# A nanobody against a winged helix-turn-helix regulator

A lone tryptophan stands among the strand residues of the site examined here, a surface of helices, strands and loops on a winged helix-turn-helix transcriptional regulator from Bacillota. The binder is a nanobody of 125 residues. All structures are computed, and each verdict rests on a prediction of the interface rather than a measured affinity.

Target sequence, possibly one domain of the protein: MNLTDIFKMLTDDTRIRLLNILSENQLCVCEVQAVLDISQTNASKHLNKLKAAGLITDEKKSQWSYYYLNDSFWEKNQYLYQYLKEQWHTEDRYINDQKNLKEYISKNIDCTFILK

Starting nanobody: DVQLVESGGGLVQPGGSLRLSCAASGRTLSRHSFGWFRQAPGKAREFVVAINWDGGTSDAVSLEGRFTISRDNAKNTVYLQINSLRPEDTAVYYCASTRRTTLRLSSSESTFFYWGQGTLVTVSS

The predicted pose of the binder on its target:
Amino acid sequence: MNLTDIFKMLTDDTRIRLLNILSENQLCVCEVQAVLDISQTNASKHLNKLKAAGLITDEKKSQWSYYYLNDSFWEKNQYLYQYLKEQWHTEDRYINDQKNLKEYISKNIDCTFILK
Amino acid sequence: DVQLVESGGGLVQPGGSLRLSCAASGRTLSRHSFGWFRQAPGKAREFVVAINWDGGTSDAVSLEGRFTISRDNAKNTVYLQINSLRPEDTAVYYCASTRRTTLRLSSSESTFFYWGQGTLVTVSS
Repeated sequence: MNLTDIFKMLTDDTRIRLLNILSENQLCVCEVQAVLDISQTNASKHLNKLKAAGLITDEKKSQWSYYYLNDSFWEKNQYLYQYLKEQWHTEDRYINDQKNLKEYISKNIDCTFILK
Repeated sequence: DVQLVESGGGLVQPGGSLRLSCAASGRTLSRHSFGWFRQAPGKAREFVVAINWDGGTSDAVSLEGRFTISRDNAKNTVYLQINSLRPEDTAVYYCASTRRTTLRLSSSESTFFYWGQGTLVTVSS
């Protein structure tokens, strides 16, 4: 993937928010929806774009796909990752997303309970 | 693809101590949290203790702090130190891992994606 394709992925606010909450956690689409307060259609659209571009990957467990950062991509792009981490820790939008993620995880809920 | 292999189980006397190991291989495991579960004969598998990727730990309150988890990321190995062993600690002990950074007391088995085959600990007089 060339430099321009990387930047195209990063021009969307929802995709930056997705990368933030996936940076240290694997999440299914329903968990993403709950944490970011976005529709399932919106979450799936952007998760699929990030996956097709190679910034994230997924793994199936039972009937659910769980998404997480593609380690090989971010190891090759370490300075980009560190820059994003600095922004995620500085801007209120991303700080609030991380707060909501921690609150969600503390509830001990998974995709099985969300999608009943 | 993550693989977990437990070792260190065996026969021990009450009041003794035992250290279990969990060798992990596969993806970069420094971003994984690990847990130990146990299953006594005829009972449901239960949470024992967990450690997140930054070193924070949580344990089952009923185990009174007798179980201590630690990790060595350079060796991709997780340890369970069991002290003051009691006959009710007899069980198969399982290592498990997940790519989540915050672990909760009584974490569900469904949170953990990768499981070892288990190692048997028998406590008898």

Residues are numbered sequentially along each chain, not by an antibody scheme. In each round a script makes replacements in the baseline, the best design so far. The starting nanobody, which has no reliably modelled position on the target, is the first baseline.

## CDR3 and its neighbouring loops

Round 1 makes R99L in CDR3, which is predicted to be damaging. A long, positively charged side chain becomes a shorter hydrophobic one, but neither design docks convincingly, so no contact accounts for the difference.

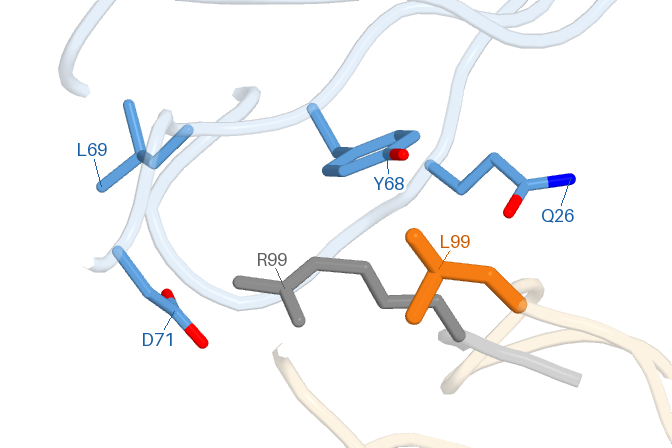
R99L beside target Gln26, Tyr68, Leu69 and Asp71, with the old side chain gray, the new one orange and target residues blue. In every panel, a dashed line is a polar contact in that particular model; the text follows the consensus of the predictions, so the two can differ.

In round 2, R27S/W53K/R100H/Y114K is also predicted to be damaging. Spread over all three CDRs, the set removes two arginines and turns two aromatics into lysines. Placement remains uncertain, and no single replacement can be blamed.

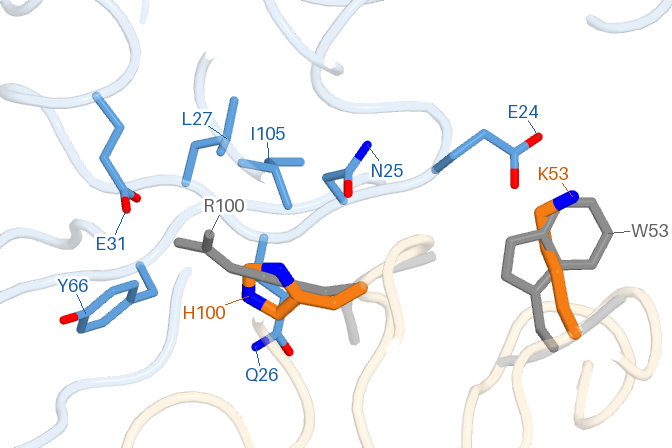
R100H and W53K, with target residues including Glu24, Asn25, Gln26 and Glu31.

F113Y, in round 3, is predicted to do damage as well. It adds only a hydroxyl to a CDR3 ring, and without a dependable complex the cost is unexplained.

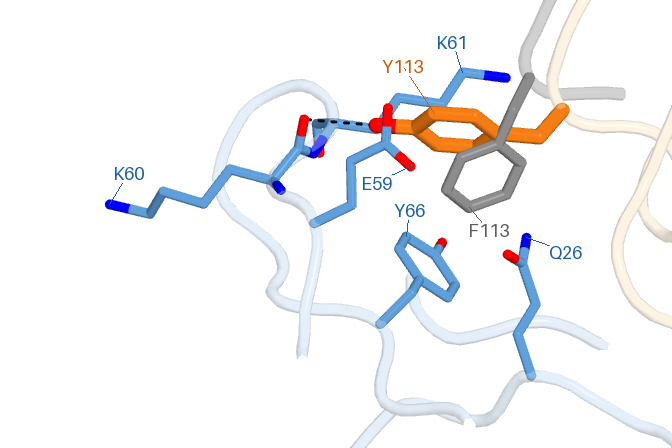
F113Y near target Gln26, Glu59, Lys61 and Tyr66.

Round 4 tries T102Y/R104M/S110N/F113I, with a damaging predicted result. These CDR3 replacements move an aromatic ring from one position to another and remove a charge, yet the nanobody still finds no settled position.

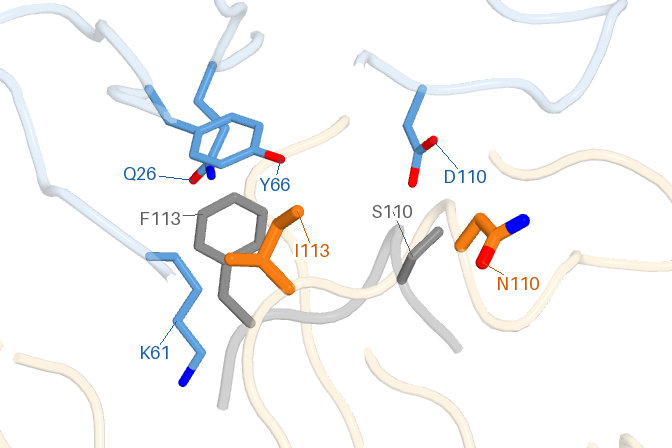
F113I and S110N with target Gln26, Lys61, Tyr66 and Asp110.

For W53K/T98F/S108A/S110E, in round 5, the prediction is again damaging. CDR2 gains a positive charge, and CDR3 a negative charge and an aromatic ring, but there are no trustworthy contacts to interpret.

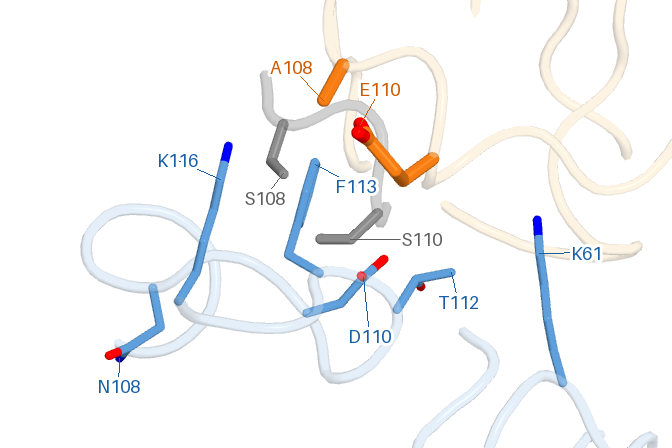
S110E and S108A with target residues including Lys61, Asn108 and Asp110.

Round 6 introduces T28I/T102S, which is predicted to be tolerated, with essentially no change. A CDR1 threonine becomes hydrophobic and a CDR3 threonine loses its methyl group. Docking stays unresolved, and the pair is not kept.

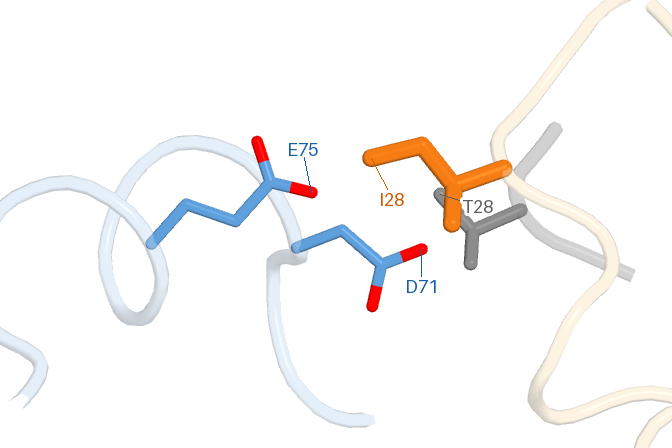
T28I near target Asp71 and Glu75.

The round 7 set, T98D/R99P/R104Y/S110D, is predicted to be damaging. It makes CDR3 markedly more acidic and constrains its backbone with a proline. Either could matter, but the model is too uncertain to say.

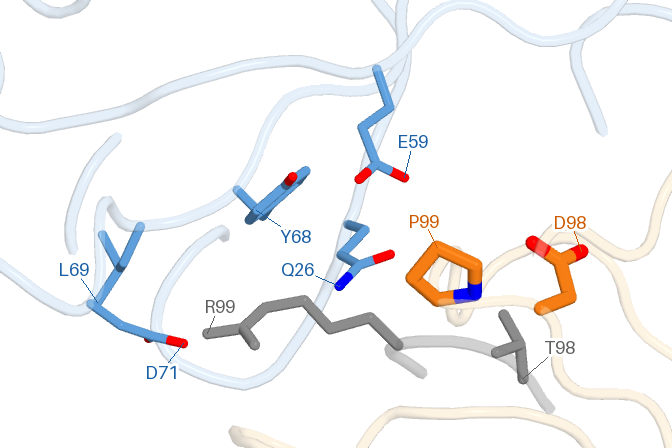
R99P and T98D with target Gln26, Glu59, Tyr68, Leu69 and Asp71.

## CDR3 and the target's strands

Round 8 makes S110Q, which is predicted to be advantageous and becomes the baseline. The complex now has a credible arrangement, in which the backbone of binder Gln110 hydrogen-bonds to Lys61 on a target strand. Because the bond uses the backbone, it does not directly explain why glutamine helps. Asparagine, glutamate and aspartate appeared here only alongside other replacements, so they offer no clean comparison.

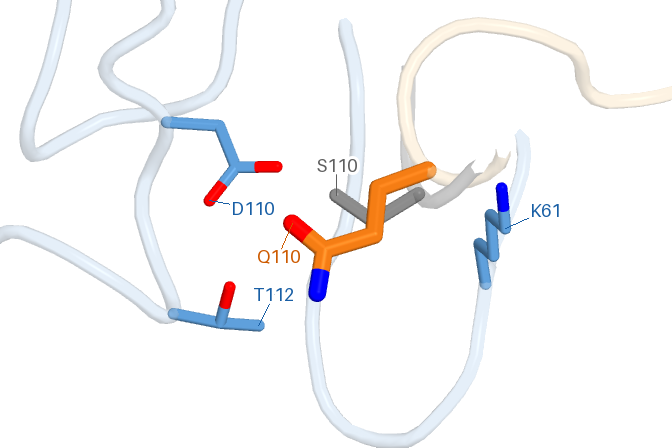
S110Q with target Lys61, Asp110 and Thr112.

Y114W follows in round 9 and is predicted to be severely damaging. The binder's Tyr114 rests against target Glu59 and hydrogen-bonds to it, whereas the tryptophan variant has no reliable placement. In this baseline, the tyrosine's hydroxyl may help to hold a fragile arrangement together.

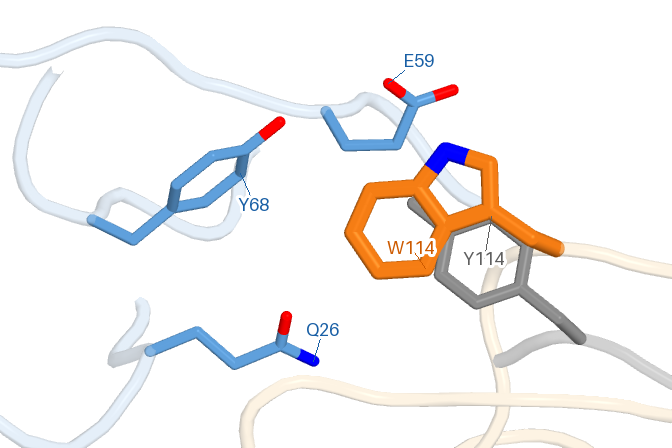
Y114W near target Gln26, Glu59 and Tyr68.

In round 10, R104Q proves damaging in the prediction. The binder's Arg104 only grazes target Ser106, yet a shorter, neutral side chain leaves the docking uncertain. So slight a contact hardly explains the result.

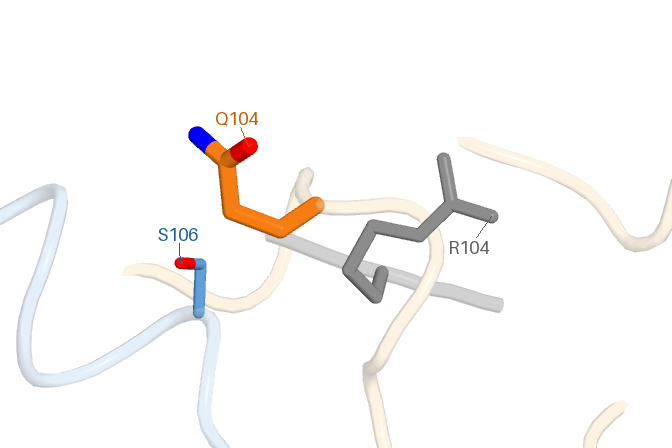
R104Q beside target Ser106.

Round 11 combines the two as R104Q/Y114W, and the pair is predicted to be damaging. The baseline's contacts with target Ser106 and Glu59 again give way to an ill-defined complex.

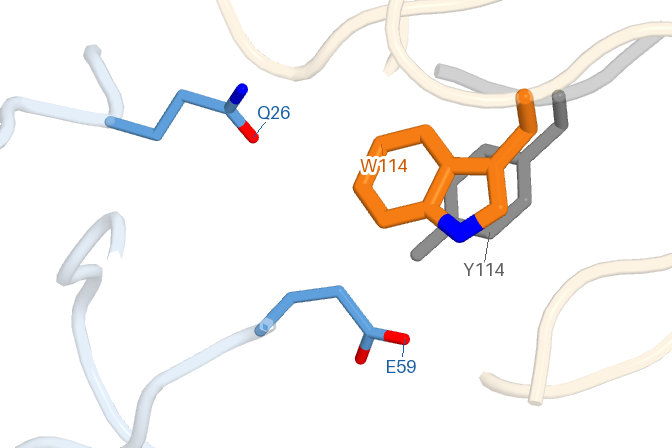
Y114W with target Gln26 and Glu59.

Round 12 makes T101Q/R104Q/F113L/Y114W, which is predicted to be advantageous and is carried forward whole. Binder Gln101 keeps the backbone hydrogen bond to target Asn25, though the threonine's side-chain bond is lost. Binder Gln104 lies against target Asn108 and bonds to it through its own backbone. Binder Leu113 retains the phenylalanine's packing on target Gln26, Lys61 and Tyr66 and adds Glu59. Binder Trp114 gives up the hydrogen bond to target Glu59 but covers both that residue and Tyr68.

Elsewhere, binder Arg99 and Arg100 engage target Gln26 and binder Ser108 bonds to target Asp110, while binder Gln110 loses its bond to Lys61. Comparison with round 11 shows that T101Q, F113L or both change the verdict on the other pair. One possibility is that the smaller leucine lets the adjacent tryptophan settle against the strands.

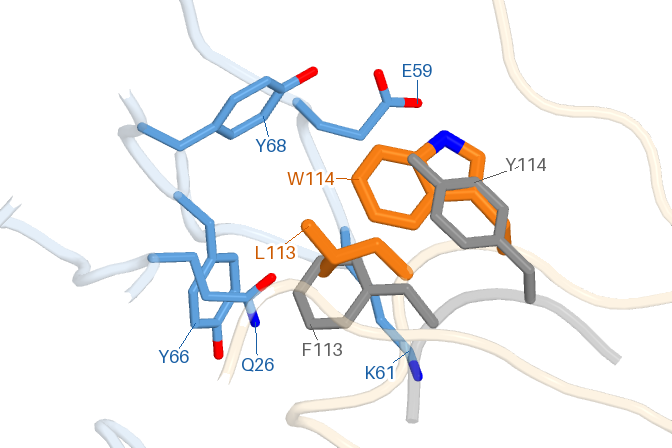
F113L and Y114W with target Gln26, Glu59, Lys61, Tyr66 and Tyr68.

## The loop around target Asp110 and the strand at Tyr68

S108R/T111H, in round 13, is predicted to be advantageous, and both replacements join the baseline. The binder's Ser108 hydrogen-bonds to target Asp110, while the longer arginine lies along target Asn108, Ile109 and Asp110. Binder His111 preserves the threonine's backbone bond to target Gln26 and also leans on Asp110. Larger side chains, one of them positive, plausibly suit this acidic loop, although their contributions cannot be separated.

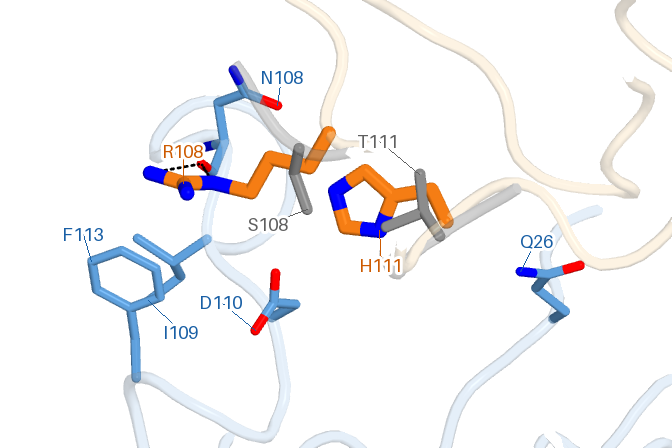
S108R and T111H with target residues including Gln26, Asn108, Ile109 and Asp110.

Round 14 restores tyrosine with W114Y, a reversal predicted to be damaging. The tyrosine still rests on target Glu59, but hydrogen-bonds to Tyr68 instead of packing against it. Binder Gln101 and Thr102 gain contacts, while binder Trp53, Arg100 and Leu103 lose their packing on target Glu24, Gln26 and Ile105, respectively. The broader indole seems preferable in this baseline, though it was costly in round 9, so its value appears to depend on the surrounding sequence.

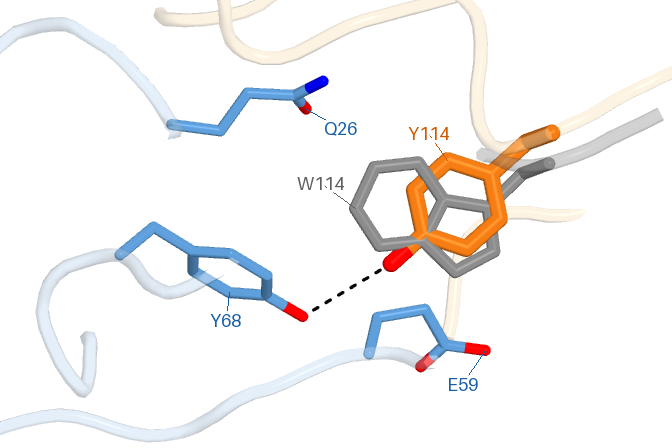
W114Y with target Gln26, Glu59 and Tyr68.

## The surface around target Gln26 and Asp71

For R99P, in round 15, the predicted damage is large. The binder's Arg99 uses its backbone to hydrogen-bond to both the backbone and the side chain of target Gln26. It also packs on target Tyr68 and forms a salt bridge with Asp71. With proline, no dependable complex remains. Proline has neither a backbone NH nor a charge, so it probably disrupts both kinds of interaction.

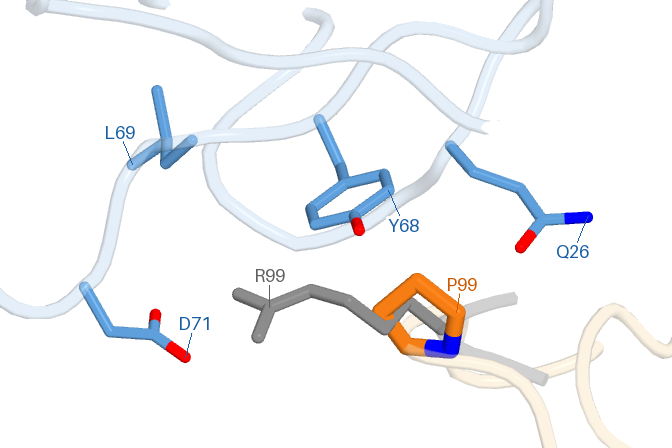
R99P laid onto the earlier design's pose, with target Gln26, Tyr68, Leu69 and Asp71.

Round 16 makes D54S in CDR2, which is predicted to be advantageous and is retained. Neither side chain touches the target consistently. Binder Arg99 gains packing on target Gln26, binder Arg100 on Asn25, and binder Gln101 pairs its backbone with that of Glu24, while binder Leu103 leaves Ile105. The effect is presumably indirect, perhaps because a negative charge is removed beside Trp53, the binder residue that meets target Glu24.

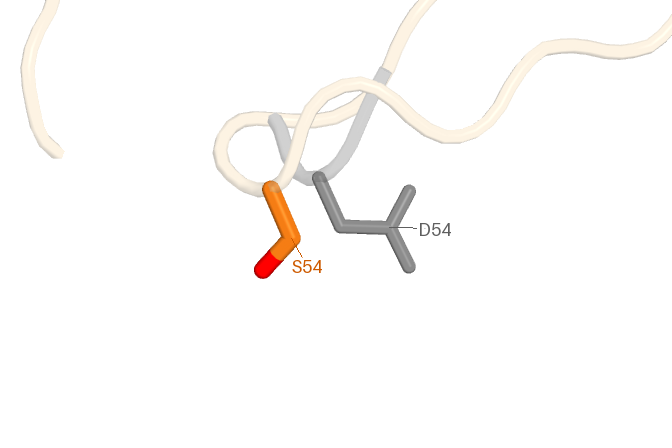
D54S, with no target residue close enough to be drawn.

In round 17, R99S/R108H is predicted to be heavily damaging. Binder Ser99 keeps the backbone bonds to target Gln26 and the contact with Tyr68, but loses the packing on Gln26, the bond to the Leu69 backbone and the Asp71 salt bridge. Binder His108 contacts only target Asn108, losing the arginine's packing on Ile109 and Asp110 and its salt bridge with the latter. Binder Ser106, Gln110 and His111 lose contacts too. New contacts from binder Arg27 to target Tyr68 and binder Arg31 to Asp71 do not compensate. Reach and positive charge probably matter, though the cost cannot be divided between the two positions.

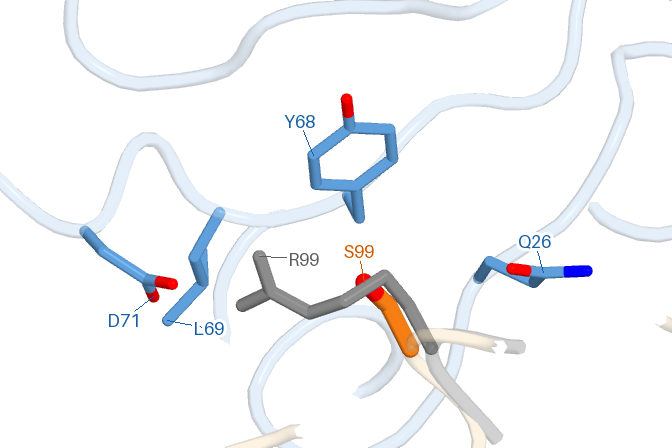
R99S with target Gln26, Tyr68, Leu69 and Asp71.

## The assembled interface

The best design is the baseline from round 16, carrying D54S/T101Q/R104Q/S108R/S110Q/T111H/F113L/Y114W. Its interface is modelled with confidence and is predicted to be far better than that of the start.

Final nanobody: DVQLVESGGGLVQPGGSLRLSCAASGRTLSRHSFGWFRQAPGKAREFVVAINWSGGTSDAVSLEGRFTISRDNAKNTVYLQINSLRPEDTAVYYCASTRRQTLQLSSREQHFLWWGQGTLVTVSS

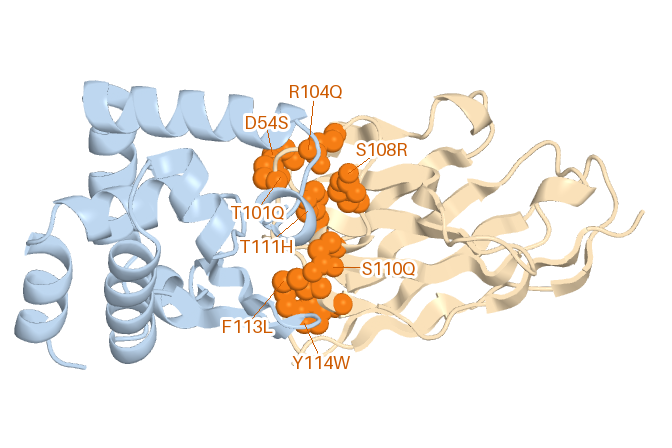
The whole final complex, with the target pale blue, the binder pale orange and side chains that differ from the start as orange spheres.

The predictions favor a CDR3 that follows the target's Glu24–Gln26 loop, with backbone hydrogen bonds from binder positions 99, 101, 102 and 111. Arginines at binder positions 99, 100 and 108 supply salt bridges to target Asp71, Glu31 and Asp110, respectively. On the strands, the favored combination is glutamine at binder position 110 against target Lys61 and Tyr66, a compact hydrophobic leucine at 113, and a broad tryptophan at 114 over Glu59 and Tyr68. Binder Gln104 and His111 provide polar packing near target Asn108 and Asp110, and a small neutral residue is preferred to aspartate at binder position 54.

The predictions argue against proline at binder position 99 and against shortening the arginines at 99 and 108 together. They also disfavor introducing R104Q or Y114W without the accompanying T101Q/F113L, since both enter the best design only as part of that larger set.